# Mutations in a minibinder against a DUF1877 domain-containing protein

Target, a DUF1877 domain-containing protein: MTYEYFGAPDRATAARVPPLIDPTDTVERPTNSYVSIVKPETVSAMVLSLLGDTPPDATPPLELVVLHPAHAVMQLPPMLMDVLRNATEEELGAAAFIWSTFPDRRVPRDAYLLYRMLHDWTKFARDLHHAGHQLYCLMHS

Starting binder: NEKDSSLLRFLRRVLRVVDKIVQKNGGYYSDETLKKLEKLKKKVEKFIKKKDASNEEKVRELIKELAEFVRSIRSQ

The two are predicted to dock like this:
Amino acid sequence: MTYEYFGAPDRATAARVPPLIDPTDTVERPTNSYVSIVKPETVSAMVLSLLGDTPPDATPPLELVVLHPAHAVMQLPPMLMDVLRNATEEELGAAAFIWSTFPDRRVPRDAYLLYRMLHDWTKFARDLHHAGHQLYCLMHS
Amino acid sequence: NEKDSSLLRFLRRVLRVVDKIVQKNGGYYSDETLKKLEKLKKKVEKFIKKKDASNEEKVRELIKELAEFVRSIRSQ
């Protein structure tokens, strides 16, 4: 299963974003989108705990934006973008390595792949910040 | 090259992370555990000195060995 992360200026705009017809095809997507196999709860918890010093049990929950018959749109915690946007290369390397040591089978257990993924997330967060957007995730049922 | 330098910097960061994890809890680990870490560190340092760091596969294998070490001490 893949998850579509995207930026939107507000919740109403986010609620109108349609799902991808083919989740591996990004040709017709807005420039502020990112497809990943990592679910939004995992991204939020791991990034905030490893880069943001947020205990796992204090991670803010995702917020439901809209529920459609075939998909839902969730908003990720706004602090997630700030944490990603401000992360240093040293912090990303450390976080990726520590993440690779946990027994989560839904992510690569390769620290270098996780490092590259986190680096992509920081670029995405900076692009969203520059656009004045908040971070959302489209989830298929 | 720039990719090769990035991989070596990443490997060095991983070593620093492992050292910090062990230092914070060092009195908790057996001599056998600390000796295993020293062998791994020497293996990594030897690899770095050989300038064989252009081999991405080997770097990723070394990082996996360090991750396995961390997982082993977490379960102690």

All structures and binding effects described here are computed, and none has been measured.

1. The first variant changes arginine 16 to lysine in the binder's helix 1, where the arginine forms a salt bridge with the target's Glu90. Computed binding is essentially unchanged, and the starting design remains the parent sequence. Lys16 finds no steady partner, but binder Arg13 also pairs with Glu90, which may make the lost bridge dispensable.

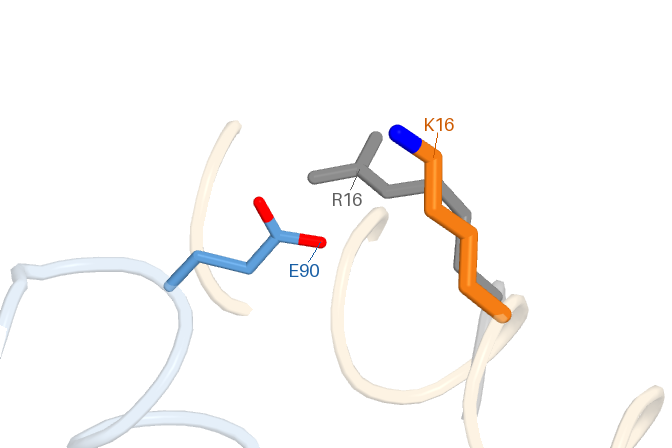
Arginine 16 to lysine beside target Glu90, with the old side chain gray, the new one orange and target residues blue. Here and below, any dashes link polar atoms that lie close in one sampled model; a bond that most other predictions lack is treated as absent in the text.

2. Serine 6, a helix 1 residue without steady target contact, changes to glutamate. The mutation is computed to be favorable and enters the parent sequence. Glu6 hydrogen-bonds to the target's Tyr112 and lies against both that ring and Tyr115. Its length probably lets it reach tyrosines that serine cannot.

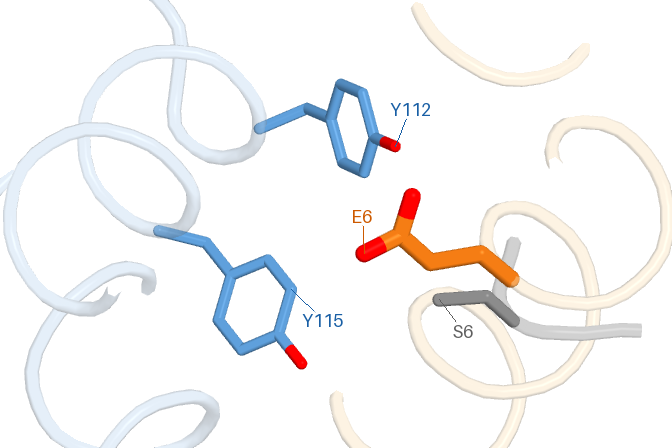
Serine 6 to glutamate, with target Tyr112 and Tyr115.

3. This variant combines phenylalanine 10 to tyrosine in helix 1 with arginine 60 to aspartate and alanine 67 to glycine in helix 3. Phe10 rests against the target's Gly93, Ala111, Tyr112 and Tyr115, while Arg60 pairs with target Asp110 and Ala67 touches target Phe97. Computed binding goes down sharply, and the variant is discarded. No reliable pose emerges. A hydroxyl in a snug site, repulsion between aspartates and a helix loosened by glycine could each contribute.

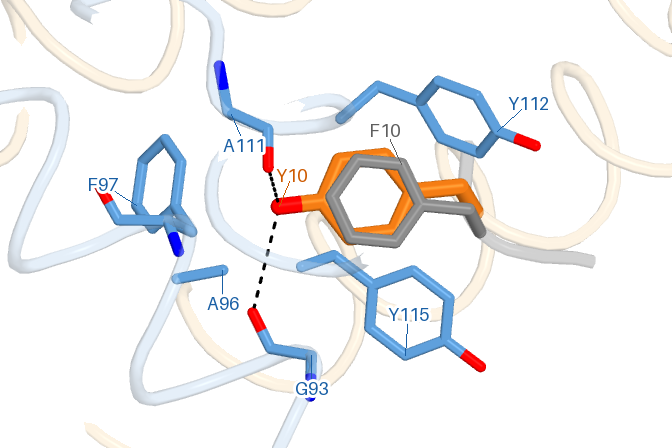
Phenylalanine 10 to tyrosine, with target residues including Gly93, Ala111, Tyr112 and Tyr115.

4. Alanine 67, which touches the target's Phe97, changes to arginine. The modelled interaction is about as strong as before, so the parent sequence stands. Arg67 reaches target Phe97, Ser100 and Thr101 and takes over binder Arg71's hydrogen bond to the Ser100 backbone. It also approaches the target's positive Arg109, and binder Ile63 loses Phe97, so gains and losses may cancel.

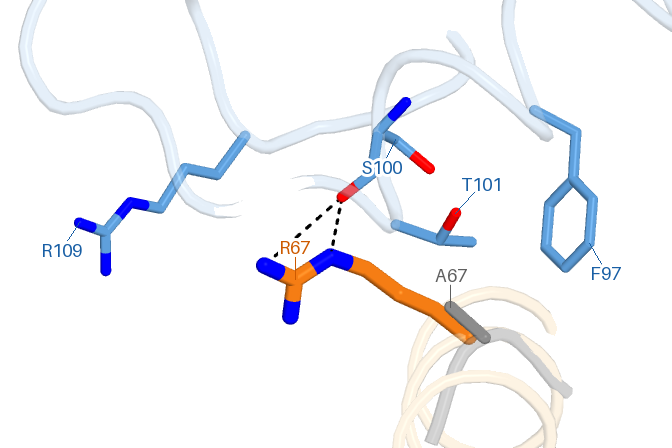
Alanine 67 to arginine, with target Phe97, Ser100, Thr101 and Arg109.

5. In helix 3, arginine 60 changes to histidine and isoleucine 63 to asparagine. The arginine forms a salt bridge with the target's Asp110, and the isoleucine leans on its Phe97. The pair is predicted to stabilize the complex, and both mutations are carried forward. His60 and Asn63 each hydrogen-bond to Asp110, and they touch target Leu113 and Ala111, respectively. Binder Glu6 also gains a salt bridge with target Arg116. Compact hydrogen-bond donors may suit the loop around Asp110, though neither mutation is tested alone.

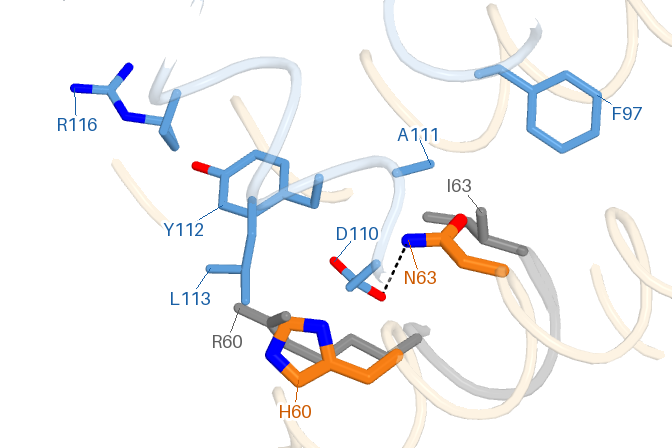
Arginine 60 to histidine and isoleucine 63 to asparagine, with target residues including Phe97, Asp110, Ala111 and Leu113.

6. Helix 1 receives phenylalanine 10 to leucine and valine 17 to tryptophan. Phe10 occupies the site beside the target's Gly93 and Tyr112, and Val17 sits against its Ala94, Phe97 and Ile98. The modelled interaction gets much weaker, and neither mutation is kept. The binder cannot be placed with confidence. Leucine may underfill one site, or tryptophan may overcrowd the other.

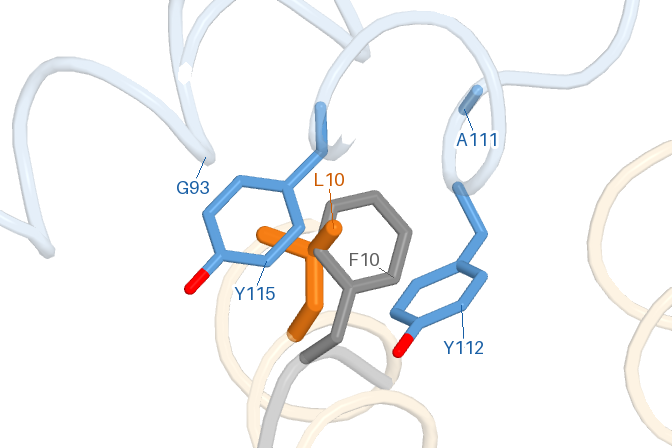
Phenylalanine 10 to leucine, overlaid on the parent pose, with target Gly93, Ala111, Tyr112 and Tyr115.

7. Alanine 67 to arginine is paired with arginine 71 to isoleucine, one turn along helix 3. Ala67 now only grazes the target's Phe97, Ser100 and Thr101, while Arg71 lies against Thr101. The combination is computed to be unfavorable and is dropped. Ile71 keeps the Thr101 contact, and Arg67 bonds to the Ser100 backbone but again nears target Arg109. Binder Asn63 loses its bond to target Asp110 and binder Arg74 leaves target Phe102, suggesting a small, costly shift of the helix.

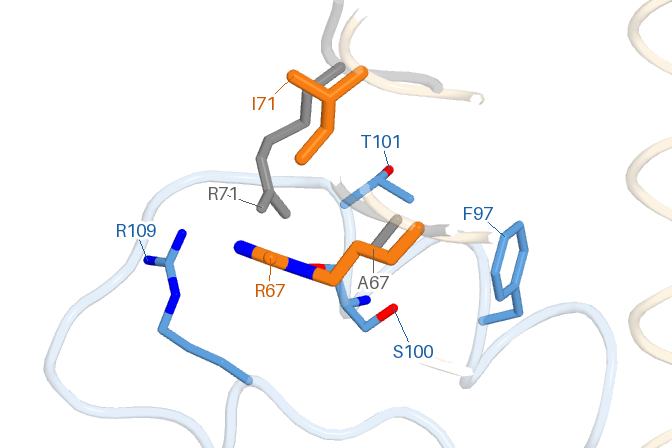
Alanine 67 to arginine and arginine 71 to isoleucine, with target Phe97, Ser100, Thr101 and Arg109.

8. The mutations are arginine 13 to threonine and arginine 16 to lysine in helix 1, plus asparagine 55 to glycine in a loop. Both arginines form salt bridges with the target's Glu90, Arg13 also touches its Gly93, and Asn55 has no steady contact. Computed binding goes up, making this the new parent sequence. Thr13 fits against target Glu90, Gly93 and Ala94, while Lys16 maintains a salt bridge with Glu90. Binder Asn63 loses its bond to target Asp110. A short side chain may suit the flat surface at Gly93 and Ala94, but the credit cannot be assigned to one mutation.

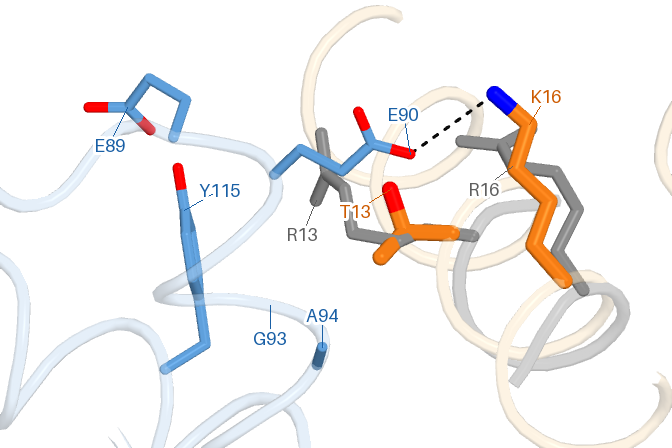
Arginine 13 to threonine and arginine 16 to lysine, with target residues including Glu90, Gly93 and Ala94.

9. Phenylalanine 10 changes to glutamine and alanine 67 to proline. The ring lies between the target's Gly93 and its tyrosines 112 and 115, whereas the alanine just brushes the target near Phe97. These mutations are predicted to destabilize the complex severely and are rejected. The model gives no dependable pose. Glutamine removes an aromatic surface and proline can disrupt helix 3, so either could be responsible.

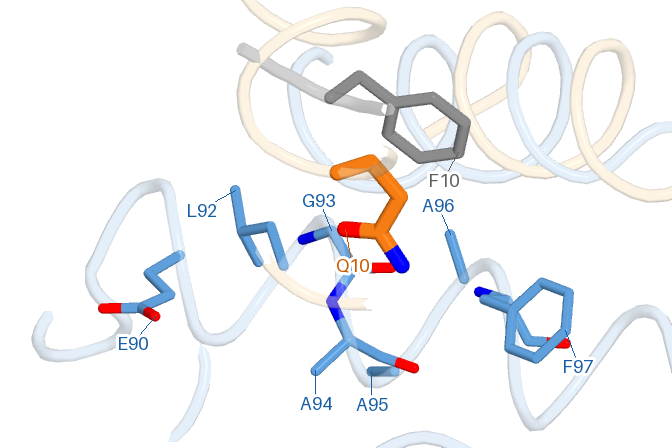
Phenylalanine 10 to glutamine, overlaid on the parent pose, with target residues including Gly93, Ala96 and Phe97.

10. Glutamate 6 returns to serine, alongside alanine 67 to histidine. Glu6 engages the target's Tyr112, Tyr115 and Arg116, while Ala67 makes only glancing contact. The variant is computed to be strongly unfavorable, and the parent sequence is retained. Its binding geometry is uncertain. Losing the glutamate's interactions is a plausible cost, given variant 2, although histidine may also fit poorly.

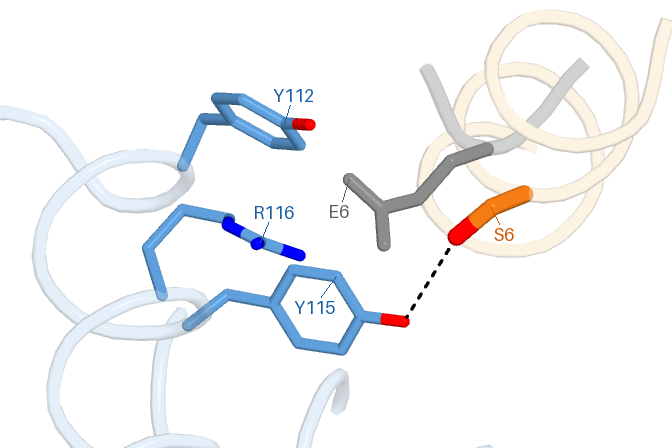
Glutamate 6 to serine, with target Tyr112, Tyr115 and Arg116.

11. Tyrosine 29, in a binder loop with no steady target contact, changes to leucine. Computed binding stays level, and the mutation is not adopted. Leucine likewise makes no contact, as expected for a position away from the interface.

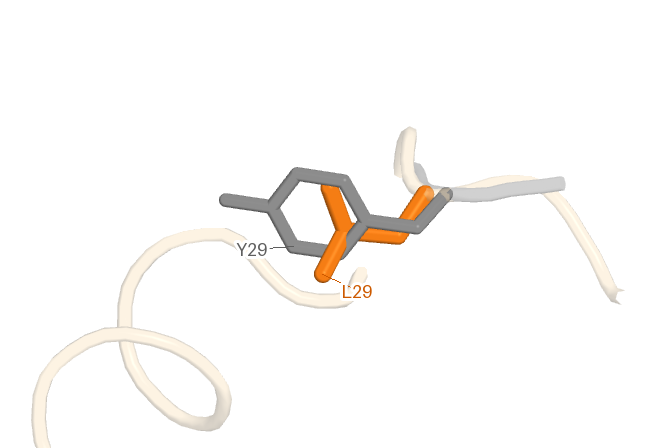
Tyrosine 29 to leucine, with no target residue close enough to draw.

12. Phenylalanine 10 to asparagine is the sole mutation, replacing the ring that meets the target's Gly93, Ala111, Tyr112 and Tyr115. The modelled interaction gets far weaker, so phenylalanine stays. No convincing pose is found. Here the effect belongs to position 10 alone, and a small polar amide probably cannot replace a ring that covers the exposed glycine and reaches the tyrosines.

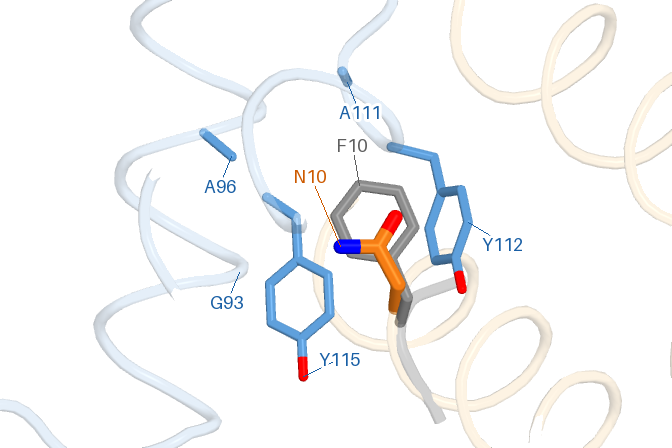
Phenylalanine 10 to asparagine, overlaid on the parent pose, with target Gly93, Ala96, Ala111, Tyr112 and Tyr115.

13. Leucine 66, which lies against the target's Phe97 from helix 3, changes to phenylalanine. The mutation is computed to be neutral and is left out. Phe66 keeps that contact, and binder Asn63 regains its bond to target Asp110. Either hydrophobic side chain appears adequate here.

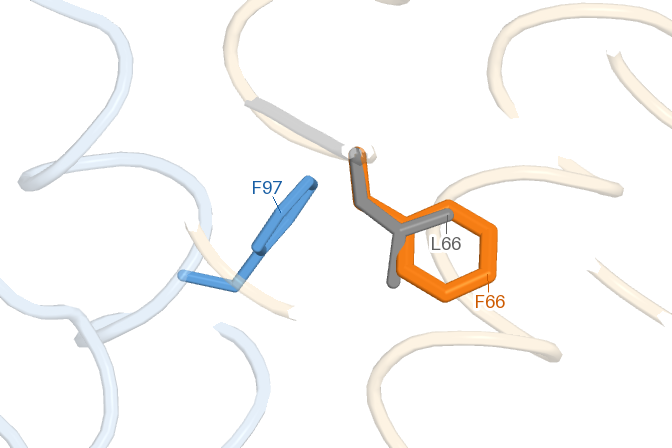
Leucine 66 to phenylalanine, with target Phe97.

14. This variant carries lysine 3 to glutamate and valine 14 to alanine in helix 1, and arginine 74 to glutamate in helix 3. Lys3 skims the target's Tyr112, Val14 touches its Phe97, and Arg74 hydrogen-bonds to its Thr101, including the backbone, while resting on Phe102. Computed binding goes down steeply, and all three are set aside. Ala14 still touches Phe97, but neither new glutamate holds a contact, and binder Glu6 loses its bridge to target Arg116. Glutamate cannot donate arginine's hydrogen bonds, which may explain part of the loss.

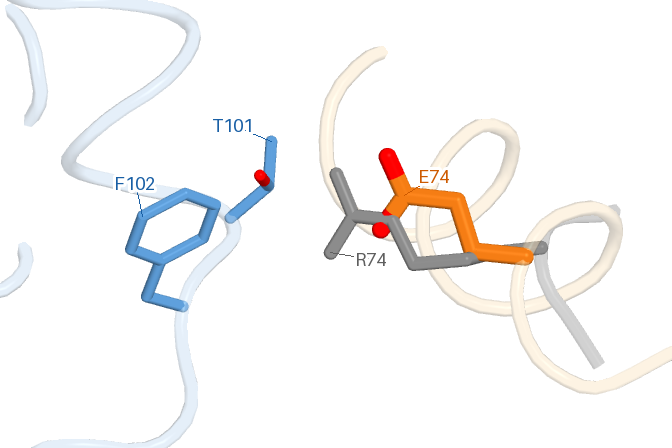
Arginine 74 to glutamate, with target Thr101 and Phe102.

15. Leucine 7 changes to lysine and phenylalanine 10 to tryptophan. These helix 1 neighbors both press on the target's Tyr112. The pair is predicted to destabilize the complex greatly and is not retained. Trp10 hydrogen-bonds to the backbone of target Gly93 but misses Tyr115, while Lys7 and binder Glu6 both lose Tyr112. The new bond apparently cannot offset the disturbed packing around the tyrosines.

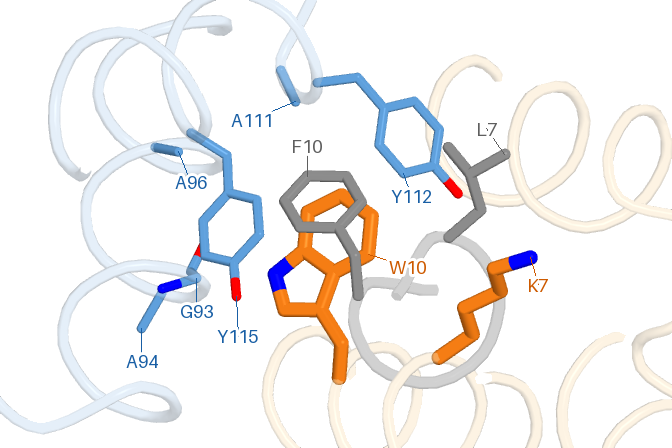
Phenylalanine 10 to tryptophan and leucine 7 to lysine, with target residues including Gly93, Ala111, Tyr112 and Tyr115.

16. Serine 72, on helix 3 but without steady target contact, changes to alanine. The predicted stability of the complex hardly moves, and serine is kept. Alanine gains no contact either, which probably explains the indifference.

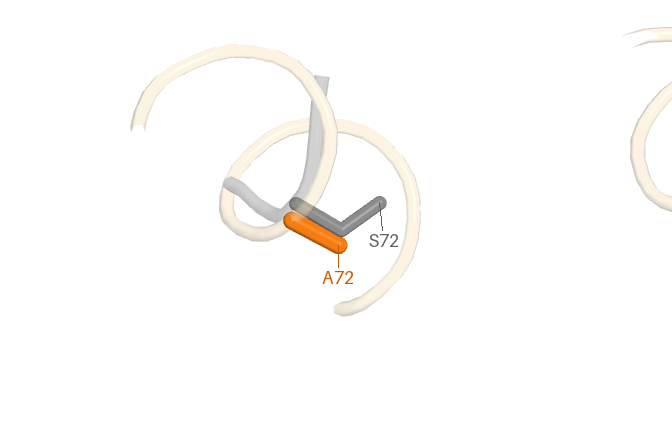
Serine 72 to alanine, with no target residue near enough to show.

17. Each helix receives a mutation: lysine 24 to aspartate, valine 44 to threonine and arginine 71 to isoleucine. Only Arg71 has steady contacts, bonding to the backbone of the target's Ser100 and touching its Thr101. Computed binding holds about even, leaving the parent sequence in place. Ile71 preserves the Thr101 contact, binder Ala67 settles against target Phe97, and Asp24 and Thr44 stay clear of the target. The Ser100 bond seems dispensable, and the predicted loss in variant 7 may reflect that particular combination.

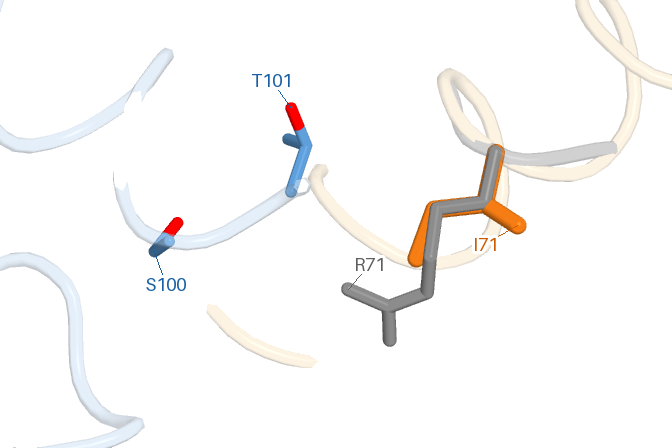
Arginine 71 to isoleucine, with target Ser100 and Thr101.

18. Valine 14 to alanine in helix 1 accompanies valine 70 to asparagine in helix 3. Both valines touch the target's Phe97, and Val70 also meets its Thr101. The modelled interaction gets markedly weaker, and both valines are retained. The binder has no well-defined pose. Shrinking one side chain and making the other polar probably erodes the hydrophobic enclosure of Phe97.

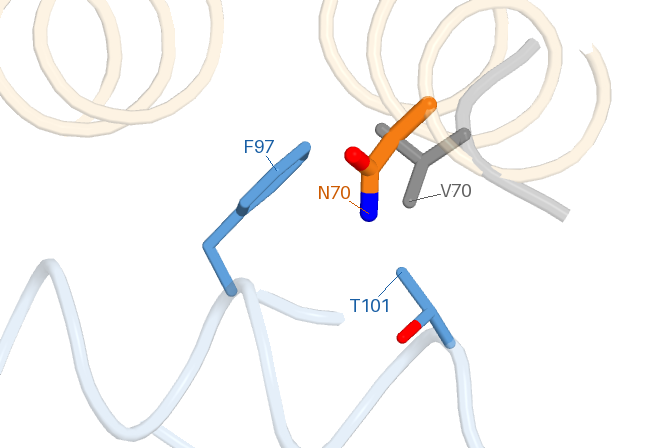
Valine 70 to asparagine, with target Phe97 and Thr101.

The best design is variant 8, which carries Glu6, Thr13, Lys16, Gly55, His60 and Asn63. Its interface is confidently modelled, and its predicted binding is far better than that of the starting binder.

Final binder: NEKDSELLRFLRTVLKVVDKIVQKNGGYYSDETLKKLEKLKKKVEKFIKKKDASGEEKVHELNKELAEFVRSIRSQ

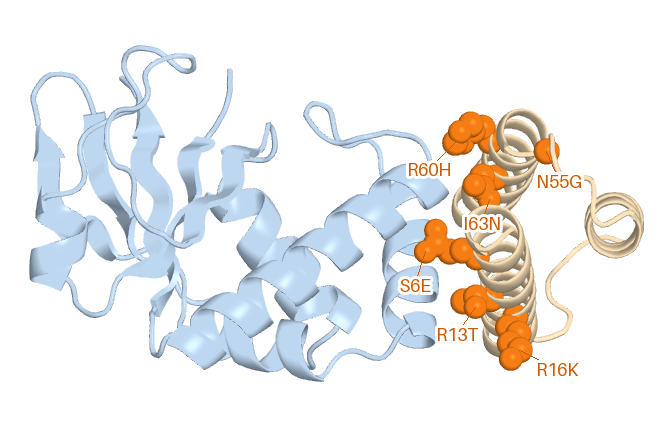
The final complex, with the target pale blue, the binder pale orange and side chains that differ from the start as orange spheres.

The predictions favor a hydrophobic center built from binder helices 1 and 3. Phe10 covers the target's Gly93 and Ala111 and reaches its tyrosines, with Leu7 alongside on Tyr112. Binder Val14, Val17, Val18, Leu66 and Val70 surround target Phe97, and position 66 also accepts phenylalanine.

Around this center, the models favor glutamate at binder position 6, facing target Tyr112, Tyr115 and Arg116. They also favor Thr13 with Lys16 near target Glu90, and His60 with Asn63 near target Asp110, although these gains come only in combination. Binder Arg74 supplies hydrogen bonds to target Thr101, while position 71 can tolerate isoleucine.

The clearest thing to avoid is replacing Phe10: every variant that does so is predicted to bind far more weakly, though only asparagine is tested alone. Combined mutations also argue against small or polar replacements for the valines around Phe97, and against acidic residues at binder positions 60 and 74. No substitution for binder Ala67 brings a predicted gain.